The binder covers a patch of the NUDIX-family ADP-ribose pyrophosphatase YjhB made up of a short helix, the loop that follows it and neighbouring strands. It is a 69-residue minibinder, and each mutant is compared with its parent, the best design up to that point. Every structure and every effect on binding described here comes from computation rather than experiment.

Target sequence: MNRQDDLAAEGEPEKEFNPGIASRLPRKTTAGGALIRDEAGRILFLDPTYKPTLDIPGGMAEYDESPYDACCRELQEELGLELPVGDLLVVDWVPALGVWNDALAFVFDGGVLTPATIARLHIDPGEARGAEFLTLDQARPRLRPSLARRLTLALNALTAGHPLYADFGRQPAE

Starting binder: MISLKELVDMYPDAKSVIIYDIDTGRLKYYNPDEDLDIDEITKKEEDDNGIILFFIFVNGKETILIIRR

The predicted pose of the binder on its target:
């Protein structure tokens, strides 16, 4: 069963309950990234050319694209390999900042890579200065604080075996 | 003894050259201005896609030199 069959099974699309409401509702961006580790448990970070802080591989979802599909697409684009993307680890609501609307950041399990697989990664020099496998403690001074909190939760989710929800890198009961 | 520059210069048609320092976890682009002597080449692999891997030691550290043609 594919998405088009599932959509057809939904029947006629619901009509707007108020004319034009669908175009007036607030919109959030979504992004999907992957928690990829080496065999020592260090996390794969990219060092983007356009900013001073590190990121995990991933990116914003395009029109009508799920954050999971965006993650898969961005991993291929950024790392040059078709890496498997596993279970969800974190959904993190990110408040609006500067010119950016608020967003939902999804972190997926990117698995553990062997040295042989790592050697086959292809990173576009126009997009990133390089890549580093770092422990979270090593990376923390080079991360936005919210990303460091999000990645702490992602590591916790791996241990717990279930995903976690966060507001700006913090669980709501904290 | 061969240097990184001498080895890389054997592949003038390379589209990219990356150094993976396994100990530090760092992947970075080869910089021809920062030459280093290779202590040892333990293995060379080449795949059908034109990726060449040299498994080497540099300053006593395990390193992979990755050449894409």
């Amino acid at each position: 069963m594919n998405r088009q069959d599932d959509l057809a099974a939904e029947g006629e699309p619901e009509k707007e309950f108020n004319p034009g409401i669908a175009s007036r509702l607030p919109r959030k961006t979504t992004a999907g990234g992957a928690l990829i580790r080496d065999e020592a448990g260090r996390i794969l970070f990219l060092d983007p050319t356009y900013k001073p802080t590190l990121d995990i591989p991933g990116g914003m979802a395009e029109y009508d694209e799920s954050p999971y599909d965006a993650c898969c697409r961005e991993l291929q684009e950024e790392l040059g390999l078709e890496l498997p993307v596993g279970d969800l680890l974190v959904v993190d609501w990110v408040p609006a900042l500067g010119v950016w609307n608020d967003a939902l950041a999804f972190v997926f399990d990117g698995g553990v890579l062997t040295p042989a697989t790592i050697a086959r990664l292809h990173i576009d020099p126009g997009e990133a200065r390089g890549a580093e496998f770092l422990t979270l403690d090593q990376a923390r001074p080079r991360l936005r604080p919210s990303l460091a909190r999000r990645l702490t939760l992602a590591l916790n989710a791996l241990t717990a075996g279930h995903p976690l929800y966060a507001d700006f890198g913090r669980q709501p009961a904290e | 003894m061969i240097s990184l520059k001498e080895l890389v210069d054997m592949y003038p048609d390379a589209k990219s050259v990356i150094i993976y320092d396994i100990d530090t976890g760092r992947l970075k682009y080869y910089n021809p201005d920062e030459d280093l002597d290779i202590d040892e080449i333990t293995k060379k692999e080449e795949d059908d896609n034109g990726i060449i891997l040299f498994f080497i030691f540099v300053n006593g550290k395990e390193t992979i030199l990755i050449i894409r043609r």

At the start, the binder's second strand pairs with a target strand, with backbone hydrogen bonds from Gly25 to target Phe133 and from Leu27 to target Ala131. Binder Leu53, Ile64 and Ile66 gather around Ala119 in the target's helix, while binder Arg68 and Tyr29 reach the loop beyond it.

What does T24M/G25W/L27I do?

This mutant is a far poorer predicted binder and cannot be placed reliably on the target. In the parent, Thr24 only grazes the target, but Gly25 and Leu27 make the strand pairing, and the leucine also rests against target Ile118, Ala131 and Phe133. Tryptophan may crowd that pairing, though the three changes cannot be judged separately.

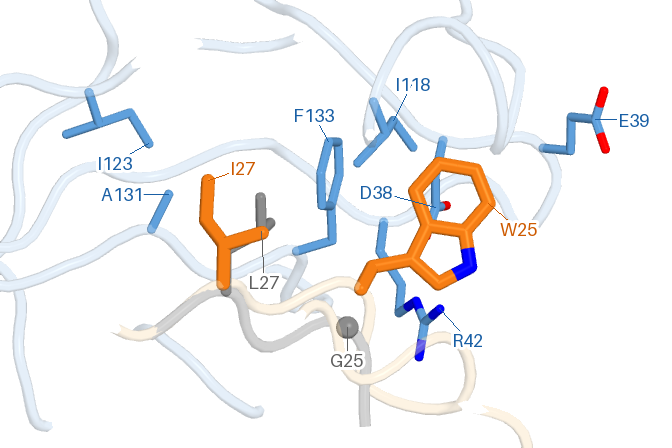
G25W and L27I are laid onto the parent's pose near target Arg42, Ile118, Ala131 and Phe133, with old side chains gray, new ones orange and target residues blue. Each close-up shows one of several predicted models, with close polar atoms joined by dashes; the text counts only contacts that most of the models share.

How does I22W/L27F/R68W fare?

It brings a large predicted loss, with no dependable pose. Aromatic rings replace binder Ile22, whose backbone hydrogen-bonds to target Arg42, the strand-pairing Leu27, and Arg68, which hydrogen-bonds to target His122 and the backbone of Arg120 and Leu121. Added bulk and lost hydrogen bonds are both plausible causes.

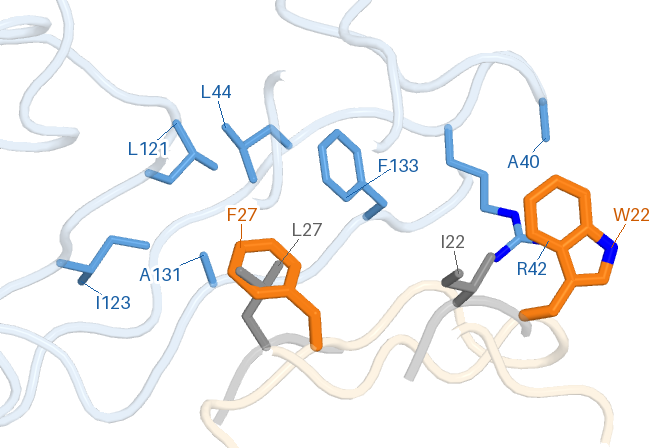
L27F and I22W are shown with target Arg42, Leu121, Ala131 and Phe133.

What happens with I22E?

The result is a poorer predicted binder whose placement is uncertain. The parent's bond to target Arg42 uses backbone atoms that glutamate also has, so that contact does not explain the loss. A charge may simply suit this binder loop less well than a hydrophobic group.

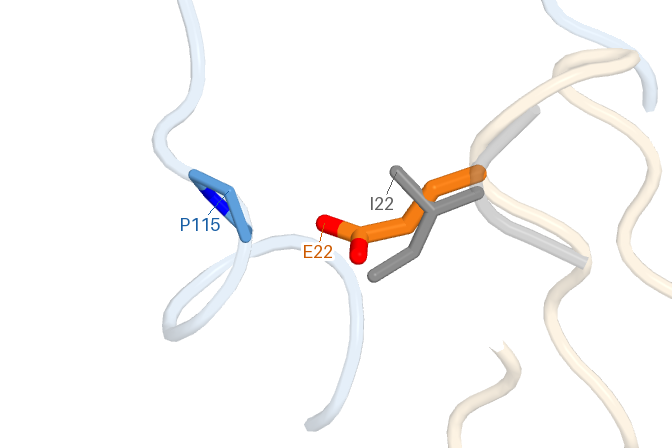
I22E is shown beside target Pro115.

What is the effect of R26K?

The modelled interface improves, and this mutant becomes the parent. Binder Arg26 forms a salt bridge with target Glu132 but also lies near the positive target Arg142. Lysine stays against Glu132 with neither the bridge nor the close like charge, and binder Glu45 gains a salt bridge to target Arg120. Reduced repulsion and the new ion pair may outweigh the lost one.

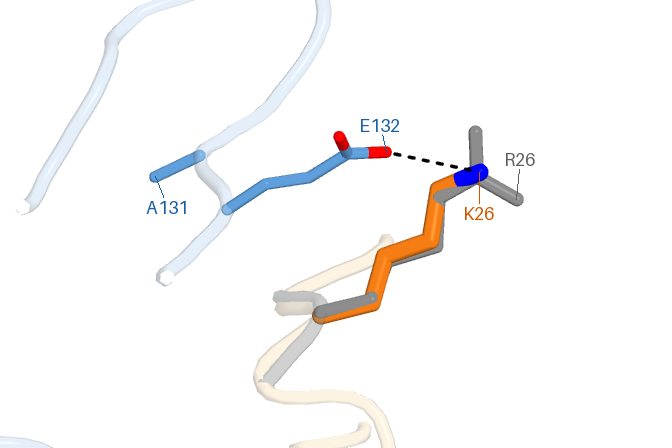
R26K is shown with target Ala131 and Glu132.

How does D23G/L27R/R68N compare with this parent?

It is a much poorer predicted binder, lacking a trustworthy pose. Glycine may loosen the loop where the backbone of binder Asp23 bonds to target Arg42. Arginine at 27 brings charge to a hydrophobic patch, and asparagine at 68 is probably too short to reach the backbone of target Arg120 and Leu121. Any of these could contribute.

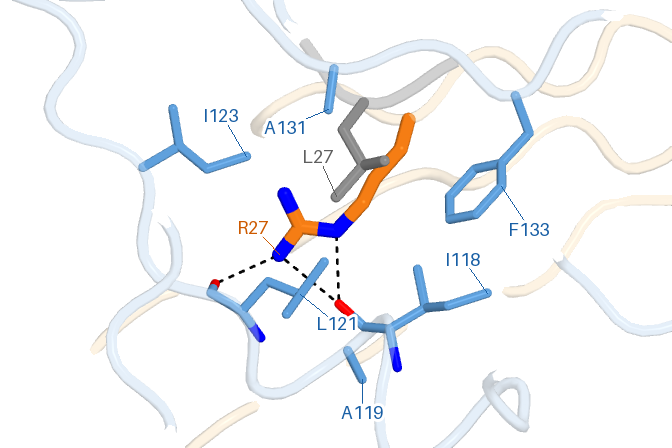
L27R is shown among target Ile118, Leu121, Ile123 and Phe133.

What comes of L53W?

A large predicted loss follows, and the binder's position becomes unclear. Leu53, on the binder's fourth strand, sits against target Ala119. So small a partner lets the helix come close, probably leaving too little room for an indole ring.

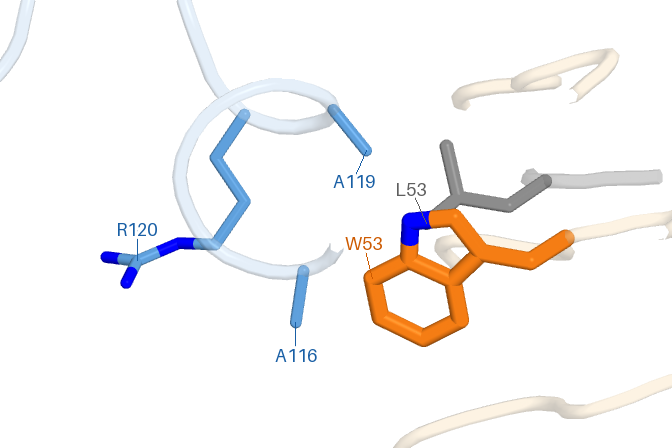
L53W is shown facing target Ala116, Ala119 and Arg120.

What about G25N?

The modelled interface deteriorates sharply, leaving no reliable pose. Binder Gly25 bonds backbone to backbone with target Phe133. A side chain here may obstruct that close approach or disfavor a backbone shape that glycine adopts easily.

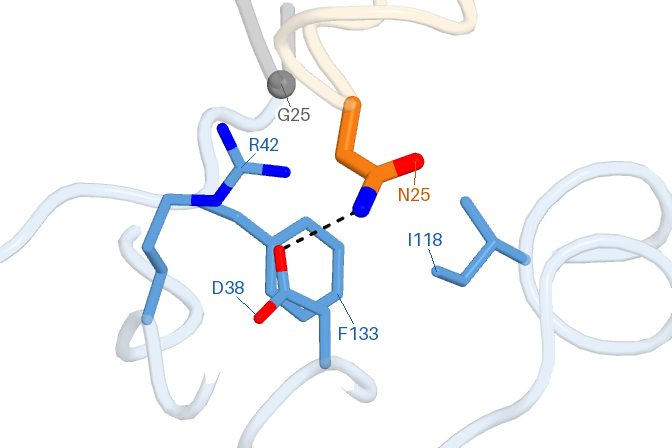
G25N is shown with target Asp38, Arg42, Ile118 and Phe133.

How does the binder respond to I22V?

It becomes a poorer predicted binder. Valine keeps the backbone hydrogen bond to target Arg42, but the salt bridge between binder Glu45 and target Arg120 disappears. Trimming one carbon may shift how the binder sits, though the local contacts show no cause.

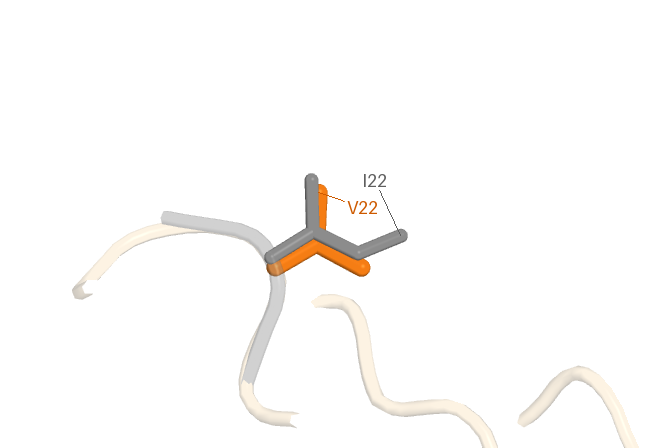
I22V is shown with no target residue close enough to draw.

What does D47E do?

This change gives a predicted loss. Asp47, on the binder's third strand, forms a salt bridge with target Arg120. The longer glutamate keeps it and adds packing against that arginine, but binder Glu45 loses its own bridge to it, so the two acids may be competing.

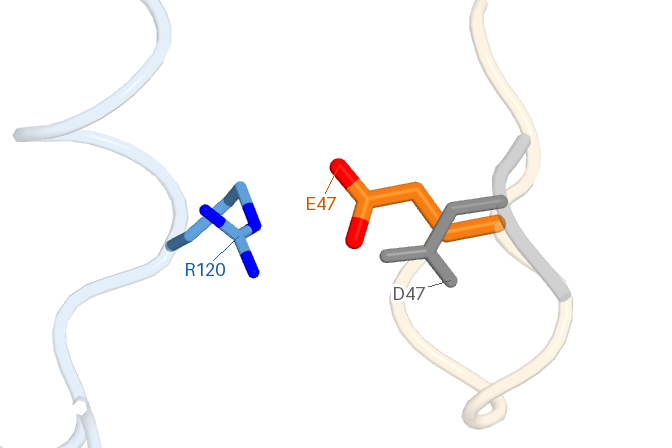
D47E is shown next to target Arg120.

How does L53F turn out?

The mutant is a far poorer predicted binder, without a settled pose. Phenylalanine is hydrophobic, like the leucine that meets target Ala119, but is larger and more rigid. Together with the tryptophan result, this suggests that space beside the helix is limited.

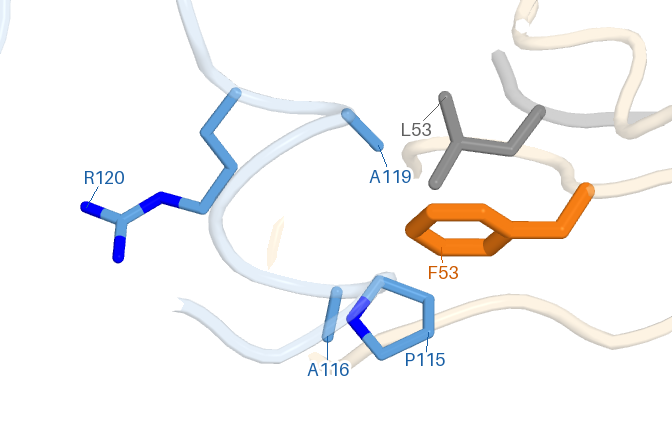
L53F is shown with target Pro115, Ala116, Ala119 and Arg120.

What follows from I22D/I66M/R68W?

The predicted loss is large, and no convincing pose emerges. Aspartate adds charge to the binder loop by target Arg42, methionine replaces the isoleucine against target Ala119, and tryptophan removes the guanidinium group suited to bonding the backbone of target Arg120 and Leu121. Their individual shares are unknown.

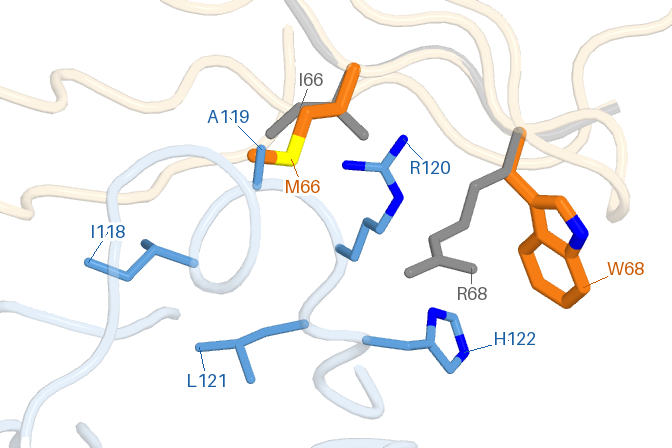
R68W and I66M are laid onto the parent's pose beside target Ala119, Arg120, Leu121 and His122.

What is the outcome of G25S?

The modelled interface deteriorates severely, and the binder cannot be positioned with confidence. Serine is small, yet it fares like asparagine, suggesting that the pairing with target Phe133 works best with no side chain at binder position 25.

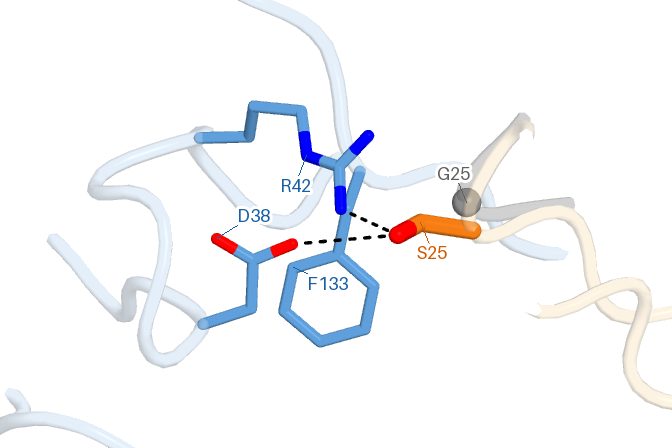
G25S is shown near target Asp38, Arg42 and Phe133.

How does R68Y fare?

It makes a much poorer predicted binder with an unresolved placement. In the parent, Arg68 lies against target His122 and hydrogen-bonds to the backbone of target Arg120 and Leu121. Tyrosine could offer packing, but probably cannot serve both carbonyls as a flexible arginine does.

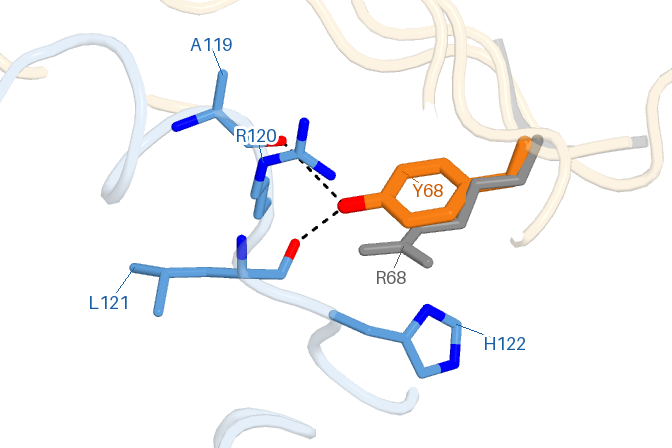
R68Y is shown with target Arg120, Leu121 and His122.

And R68S?

This too is a large predicted loss, with no firm pose. Serine is unlikely to crowd anything, so bulk alone cannot account for the results at binder position 68. Losing arginine's long reach to the target backbone fits every replacement tried.

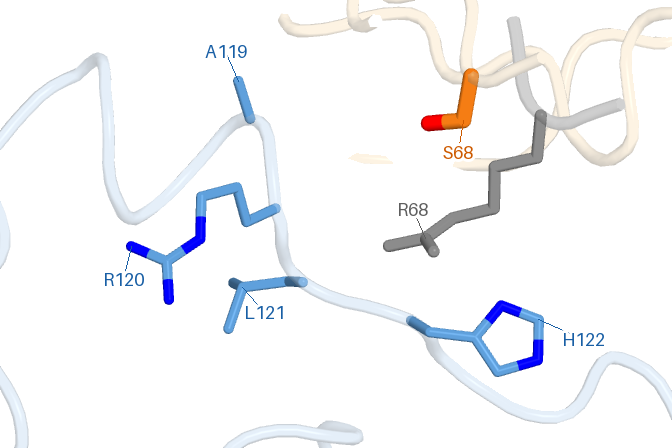
R68S is shown beside target Arg120, Leu121 and His122.

What happens with I66T?

The change brings a large predicted gain and is carried into the new parent. Where binder Ile66 simply rests against target Ala119, threonine hydrogen-bonds to that residue's backbone. Binder Leu27 also trades contact with target Phe133 for Leu121, and binder Leu53 now meets target Arg120. Threonine keeps the branched shape that suits a strand, and its smaller size and hydroxyl may let the binder settle more snugly against the helix.

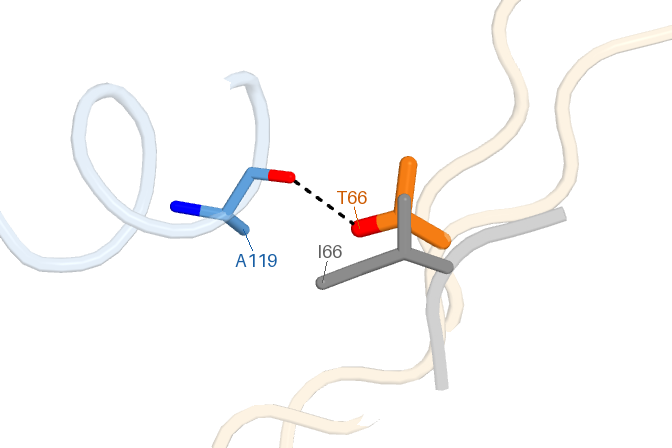
I66T is shown with target Ala119.

What does I18S/T24S/Y29M do?

It yields a better predicted binder, and all three changes are kept. Binder position 18 stays marginal, brushing target Ala119 instead of Leu121, and position 24 still only skims target Arg42 and Phe133. Met29 keeps the tyrosine's contact with target Pro125 but gives up its hydrogen bond to the backbone of target Ile123, while binder Leu27 loses contact with target Ile118. These contacts do not explain the gain, and no single change can be credited.

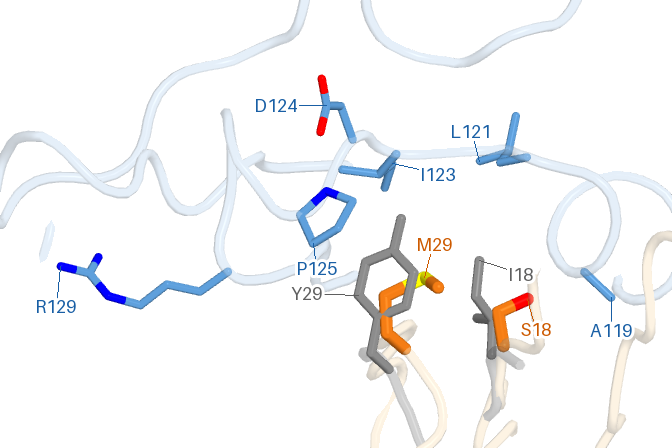
Y29M and I18S are shown with target Ala119, Leu121, Ile123 and Pro125.

The best design of the series carries I18S/T24S/R26K/Y29M/I66T. It is a far better predicted binder than the start, and its interface is modelled with confidence.

Final binder: MISLKELVDMYPDAKSVSIYDIDSGKLKMYNPDEDLDIDEITKKEEDDNGIILFFIFVNGKETILTIRR

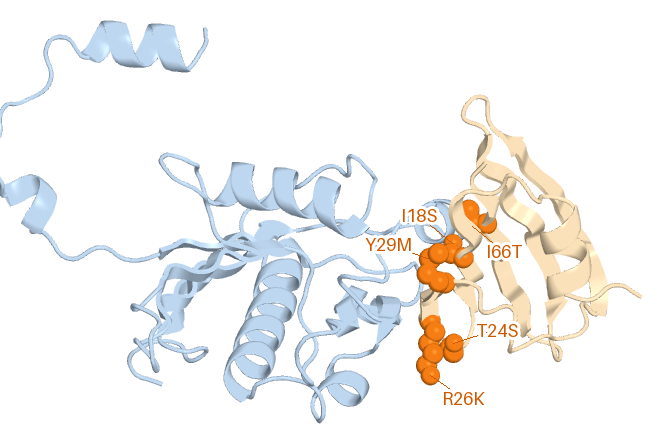
The whole final complex is shown with the target pale blue, the binder pale orange and side chains that differ from the start as orange spheres.

What, then, does this target want from a binder?

The predictions favor a binder that hydrogen-bonds to the target's exposed backbone. Along the strand, that means glycine at binder position 25 opposite target Phe133 and Leu27 opposite target Ala131, although the leucine is only ever replaced alongside other changes. At the end of the helix, it means threonine at 66 for target Ala119 and arginine at 68 for target Arg120 and Leu121.

Around these bonds, the models prefer binder Leu53 against the helix, Ile22 beside target Pro115, Lys26 by target Glu132 and Asp47 paired with target Arg120. Binder Tyr20 and Ile64, neither of them varied, add hydrophobic packing on the helix, and Met29 covers target Pro125. The predictions argue against even a small side chain at 25, aromatic rings at 53, an acidic or shorter residue at 22, a longer acid at 47, and giving up the arginine at 68.